The surface this binder covers on molybdenum cofactor biosynthesis protein B is mostly one helix, where small and hydrophobic side chains lie among charged ones, together with parts of nearby strands and loops. The binder, a 64-residue miniprotein, meets it with its second and third helices and the loop between them.

Target: MEHSNDVRKQLLVGVITVSDTRDYDTDKGGKAIIEHLKTIDIDVSRDNYLIAKDDQADIRASIMKLLHEKVDVIITTGGTGVAKRDVTIEVVQSIIDKEIEGFGEIFRYLSYSEDVGTRAMLSRALCGTKDNTVIFSIPGSVGAVNLAMKKLITQEIHHIVHELNK

Starting binder: SKKKFSSDDDDDDEDDQEILSILRKLRKFFKRNGLSDDDLADFLEIYFPDSIRVWYLFYKVLRE

This is the structural model for those sequences.
Amino acid sequence: MEHSNDVRKQLLVGVITVSDTRDYDTDKGGKAIIEHLKTIDIDVSRDNYLIAKDDQADIRASIMKLLHEKVDVIITTGGTGVAKRDVTIEVVQSIIDKEIEGFGEIFRYLSYSEDVGTRAMLSRALCGTKDNTVIFSIPGSVGAVNLAMKKLITQEIHHIVHELNK
Amino acid sequence: SKKKFSSDDDDDDEDDQEILSILRKLRKFFKRNGLSDDDLADFLEIYFPDSIRVWYLFYKVLRE
Repeated sequence: MEHSNDVRKQLLVGVITVSDTRDYDTDKGGKAIIEHLKTIDIDVSRDNYLIAKDDQADIRASIMKLLHEKVDVIITTGGTGVAKRDVTIEVVQSIIDKEIEGFGEIFRYLSYSEDVGTRAMLSRALCGTKDNTVIFSIPGSVGAVNLAMKKLITQEIHHIVHELNK
Repeated sequence: SKKKFSSDDDDDDEDDQEILSILRKLRKFFKRNGLSDDDLADFLEIYFPDSIRVWYLFYKVLRE
């Protein structure tokens, strides 16, 4: 039996930008994520907005920091390409309990049809669950961020968190 | 002799400090032997793959 009050749950969201070169002033991708979240009344606290280097230690430890804080959602941006240094997807895959494969599938379809055409084959994106937290990992470009946030994440984030906590 | 006063009503803080001390020593040991933070992360992944606490404290060590 499912029941809850009729009021939507406040969501705690953490954002991780994966980059060796960006800082909090130059991180256009992370700022875009935060701006999209504001459109659905979610504010990301300073403590929950992190920049991690493009290495497995920093990415994994950053995700674990947010899991320790018991956030409902983690959104990572960057490190999702196919180069040797692009390791975000592999790190997240090693952490999650279950993958929500539909996210990556729909993201690449939208990227193909609305953004970059056949180059979408290279656009790795992932959604998965760890305990009571949903983790999204998306490419670092502002175009990819806007697509994922506007078309997918802001549309489904409350429902996915609800389904996870049944 | 001296009398010490301590506030020890939070066992988690004491455990965290012990883990931090160990992680700092491991990081120094790895560095002295030419191993990177990623090598230490591989070690932690083998022995503490699901310990959010150990990895959270490692996050703090990486930021020192």

Every structure and binding outcome here is computed, and none is measured. Each round makes changes to the reference, meaning the best binder so far.

## Round 1

Problem: Rank the A41M, D50E, L62Y variant against the reference: which binds more strongly?

Solution: The reference, by a wide predicted margin. Binder A41 and L62 both rest on target A57, while D50 forms a salt bridge with target K130. The variant has no reliable placement. Larger side chains may crowd A57, but no single change can be blamed.

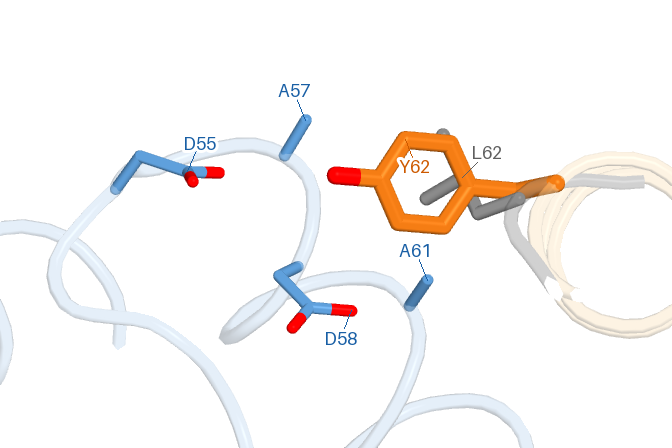
L62Y near target D55, A57, D58 and A61, with the old side chain gray, the new one orange and target residues blue. Here and below, any dashes link polar atoms that lie close in one sampled model; only those that persist from model to model count as bonds in the text.

## Round 2

Problem: Do W55Q, F58H, Y59L and L62Y tighten or loosen the modelled complex?

Solution: They loosen it greatly. The original residues, all on binder helix 3, cover target L50 and the helical face from A57 to K65. The variant docks uncertainly, plausibly because so much aromatic packing surface is gone.

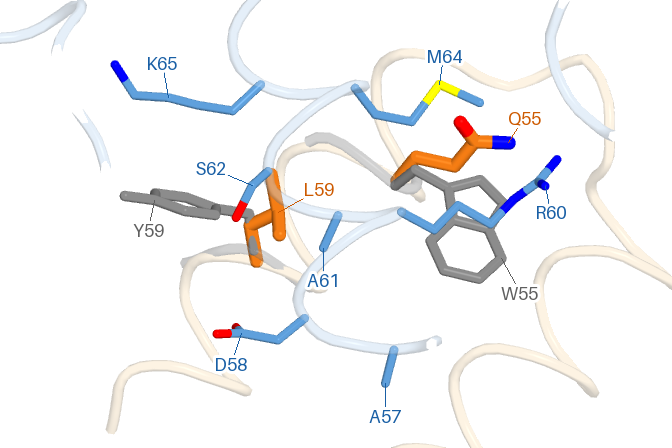
Y59L and W55Q, laid onto the reference pose, with target A57, D58, R60, A61, S62, M64 and K65.

## Round 3

Problem: Should Y56L be avoided?

Solution: Yes, predicted binding drops. On binder helix 3, Y56 lies against target K65 and H68. Leucine keeps only K65, and binder I52 also loses target L67. The longer reach of the ring probably supports this end of the interface.

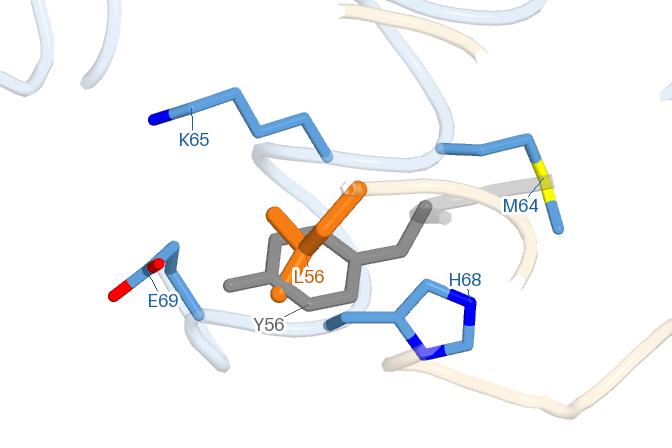
Y56L beside target M64, K65, H68 and E69.

## Round 4

Problem: I'm tempted to drop the A41I, E45A, Y56F variant. Would I miss a better binder?

Solution: No, predicted binding declines steeply. In the reference, A41 meets target A57, E45 pairs with target R60, and Y56 covers target K65 and H68. With no trustworthy pose, the effects of added bulk, lost charge and a missing hydroxyl cannot be separated.

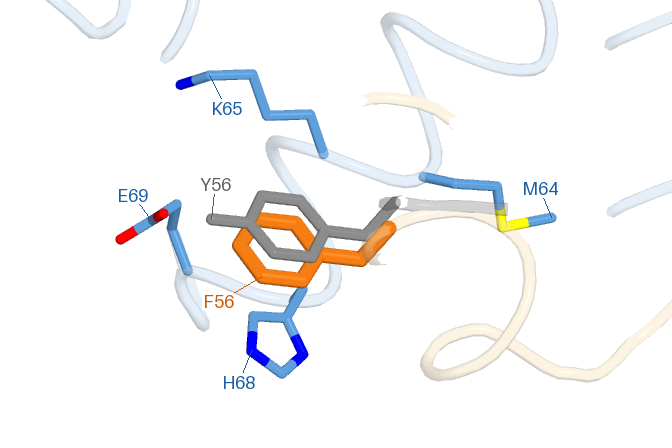
Y56F beside target M64, K65, H68 and E69.

## Round 5

Problem: Give me a call on Y59L: keep, cut, or indifferent?

Solution: Cut; predicted binding is far worse. From binder helix 3, Y59 spans target L50, A61, S62 and K65. This change alone leaves the binding mode uncertain, suggesting that leucine is too short to bridge the target's strand and helix.

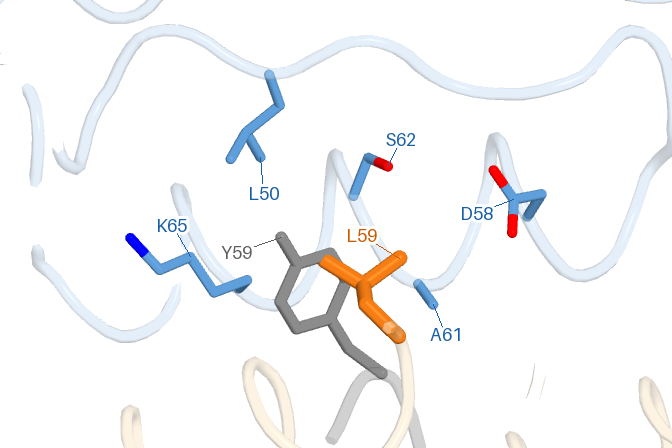
Y59L among target L50, D58, A61, S62 and K65.

## Round 6

Problem: Which binds more strongly, R63K or the reference?

Solution: Neither; they look equivalent in the model. R63, at the end of binder helix 3, forms a salt bridge with target D58 and a hydrogen bond to the backbone of target I51. Lysine retains only the bridge, so the hydrogen bond seems dispensable. The reference keeps R63.

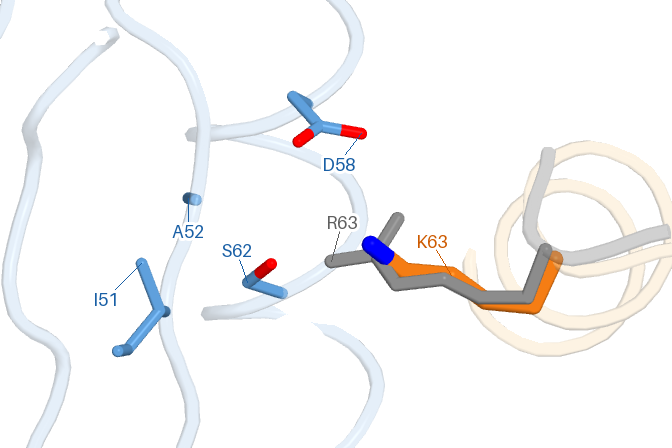
R63K near target I51, A52, D58 and S62.

## Round 7

Problem: Does D50N tighten or loosen the modelled complex?

Solution: It tightens it, and is carried forward. This binder loop residue gives up its salt bridge and now only grazes target K130, while binder I52 gains packing against target M64. Exposed salt bridges often contribute little, and a neutral amide may let the neighbouring hydrophobic residue settle better.

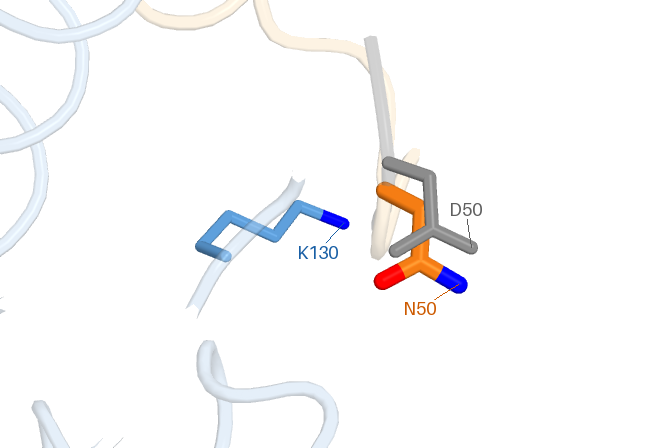
D50N beside target K130.

## Round 8

Problem: Should W55F be avoided?

Solution: No, it boosts predicted binding and joins the reference. On binder helix 3, tryptophan covers target R60, A61 and M64. Phenylalanine loses A61, but binder N50 gains a hydrogen bond to the backbone of target S94, and binder F58 regains its starting contact with target A57. The smaller ring may allow a closer fit.

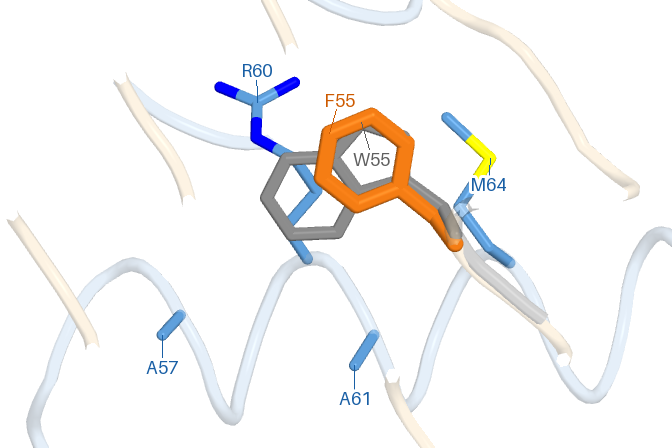
W55F against target A57, R60, A61 and M64.

## Round 9

Problem: Would dropping the D15S, D38N, E45A, F55W variant mean missing a better binder?

Solution: No, predicted binding declines. Binder position 15 has no lasting target contact, and D38N removes a like charge beside target D55. However, E45A gives up the salt bridge to target R60. With tryptophan back, binder N50 loses target S94, and binder L62 replaces F58 against target A57. These losses may outweigh any electrostatic relief.

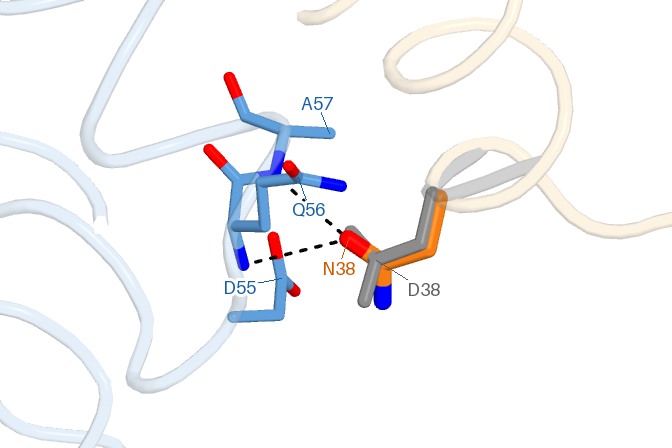
D38N beside target D55, Q56 and A57.

## Round 10

Problem: Keep, cut, or indifferent: F5L, D11E, F29Y and S36T together?

Solution: Keep; predicted binding improves, and all four enter the reference. They lie in binder helix 1 and the following loop, with no persistent target contact before or after. The contacts do not explain the gain.

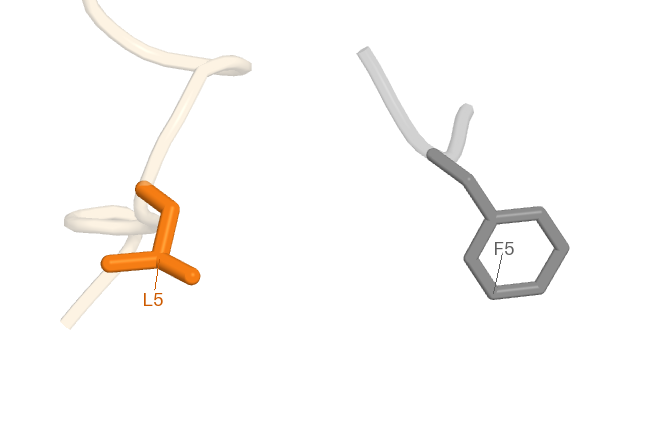
F5L, with the old binder laid onto the new pose and no target residue close enough to draw.

## Round 11

Problem: Rank Y59D against the reference: which binds more strongly?

Solution: The reference is predicted to bind far more strongly. The binder loses the ring that lies across target L50, A61, S62 and K65, and no dependable pose emerges. Like leucine, the short, charged aspartate presumably cannot replace that broad surface.

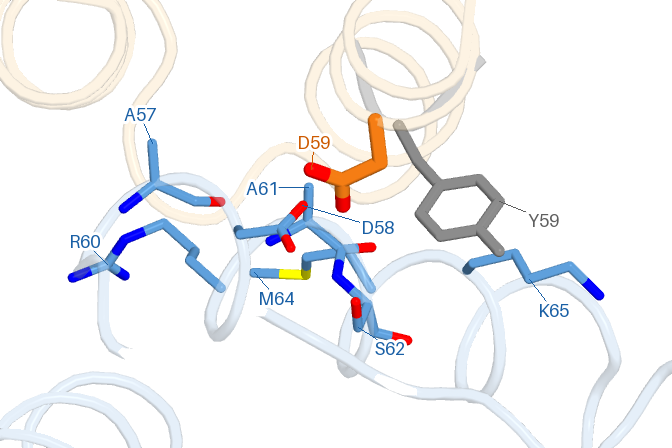
Y59D, laid onto the reference pose, with target A57, D58, R60, A61, S62, M64 and K65.

## Round 12

Problem: Do D38L, I52W, F58W and R63H tighten or loosen the modelled complex?

Solution: They loosen it severely, leaving its geometry unresolved. In the reference, D38 hydrogen-bonds to the target backbone at Q56 and A57, and R63 pairs with target D58. Binder I52 fits against target M64, L67 and H68, and binder F58 against A57. Lost polar bonds and oversized rings could both contribute.

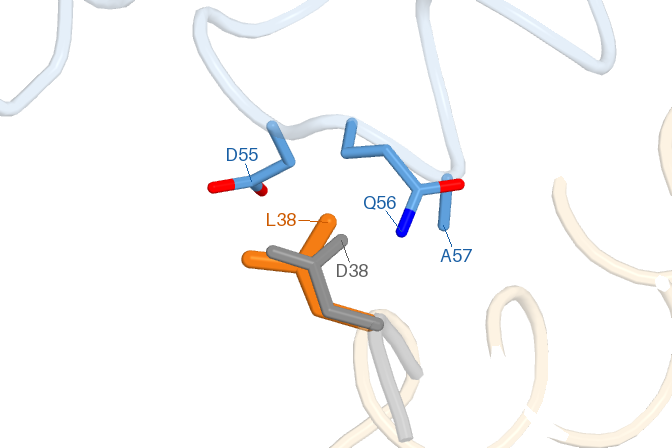
D38L, laid onto the reference pose, near target D55, Q56 and A57.

## Round 13

Problem: Should K31R be avoided?

Solution: Not necessarily; it is predicted to be neutral. The change preserves a positive charge on binder helix 1, where neither side chain steadily engages the target. The reference keeps K31.

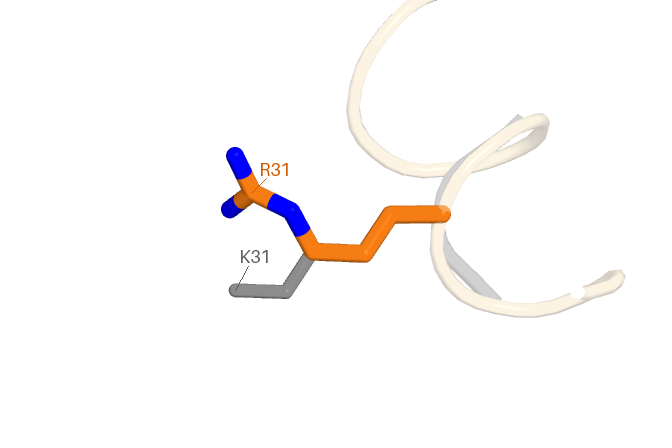
K31R, with no target residue close enough to draw.

## Round 14

Problem: I'm tempted to drop the D37Q, A41S, Y59L variant. Would I miss a better binder?

Solution: No, predicted binding falls sharply. In the reference, D37 only brushes target A57, A41 sits against it, and Y59 bridges the target's strand and helix. The variant cannot be placed with confidence. Y59L could suffice to explain this, given round 5, so the other changes remain unjudged.

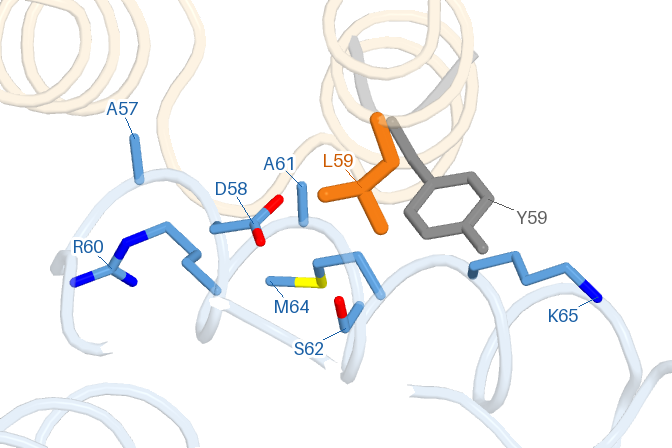
Y59L, laid onto the reference pose, with target A57, D58, R60, A61, S62, M64 and K65.

## Round 15

Problem: Give me a call on A41F, I52F and L62Y together: keep, cut, or indifferent?

Solution: Cut; predicted binding worsens greatly. Beforehand, binder A41 meets target A57, binder I52 meets target M64, L67 and H68, and binder L62 skims target A57, D58 and A61. Afterwards no convincing pose appears, perhaps because the added rings hold the helices apart.

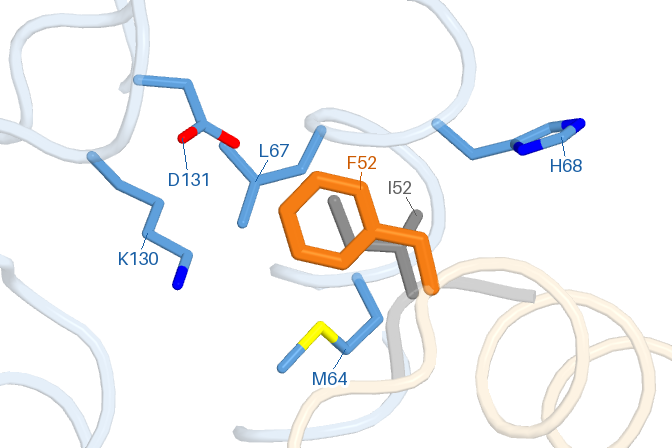
I52F near target M64, L67, H68, K130 and D131.

## Round 16

Problem: Rank the L26I, E45L, P49G variant against the reference: which binds more strongly?

Solution: The variant appears stronger in the model and becomes the reference. On binder helix 2, E45L trades a salt bridge with target R60 for packing against it, which arginine's long hydrocarbon stem allows. Binder N50 gains a hydrogen bond to R60 and contact with target M64. Binder positions 26 and 49 have no steady target contact, though glycine may free the loop to adjust. The credit cannot be divided.

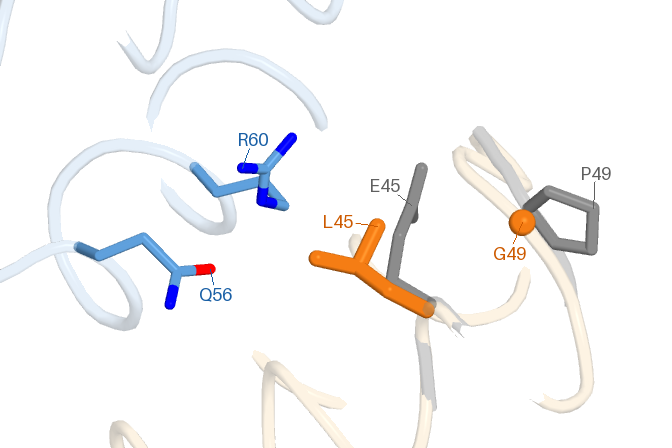
E45L and P49G with target Q56 and R60.

## Round 17

Problem: Does L35K tighten or loosen the modelled complex?

Solution: Neither; predicted binding is about the same. In the loop before binder helix 2, neither leucine nor lysine holds a target contact, which may be why the added charge matters little. The reference keeps L35.

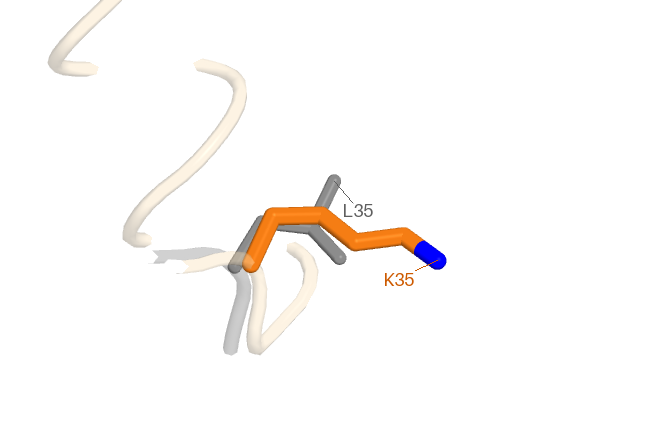
L35K, with no target residue close enough to draw.

## What the target wants

The best design comes from round 16 and is predicted to bind far better than the start. It carries F5L, D11E, L26I, F29Y, S36T, E45L, P49G, D50N and W55F.

Final binder: SKKKLSSDDDEDDEDDQEILSILRKIRKYFKRNGLTDDDLADFLLIYFGNSIRVFYLFYKVLRE

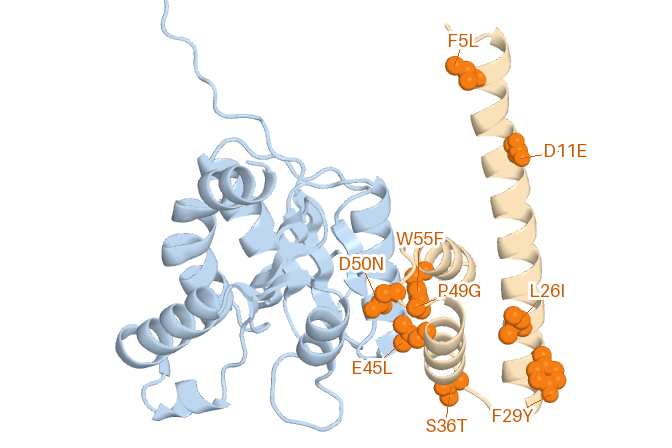
The final complex, with the target pale blue, the binder pale orange and side chains that differ from the start as orange spheres.

The predictions favor a largely aromatic face on binder helix 3. The clearest cases are Y59, across target L50, A61, S62 and K65, and Y56, against target K65 and H68. Over target R60 and M64, binder position 55 does better with phenylalanine than tryptophan. Binder I52 and F58 complete the face, and either arginine or lysine at 63 supplies a positive partner for target D58.

In the binder loop, they favor neutral N50, which ends up meeting target R60, M64 and the S94 backbone. On binder helix 2, the best design keeps polar D38 and D42 for hydrogen bonds around target Q56, and small A41 against target A57. Hydrophobic L45 lies on target R60, although it is tested only alongside other changes.

The predictions disfavor leucine at binder positions 56 and 59, and aspartate at 59. Combinations that enlarge binder A41, I52 or L62, or shorten E45 to alanine, also fare poorly, though none of those changes is isolated.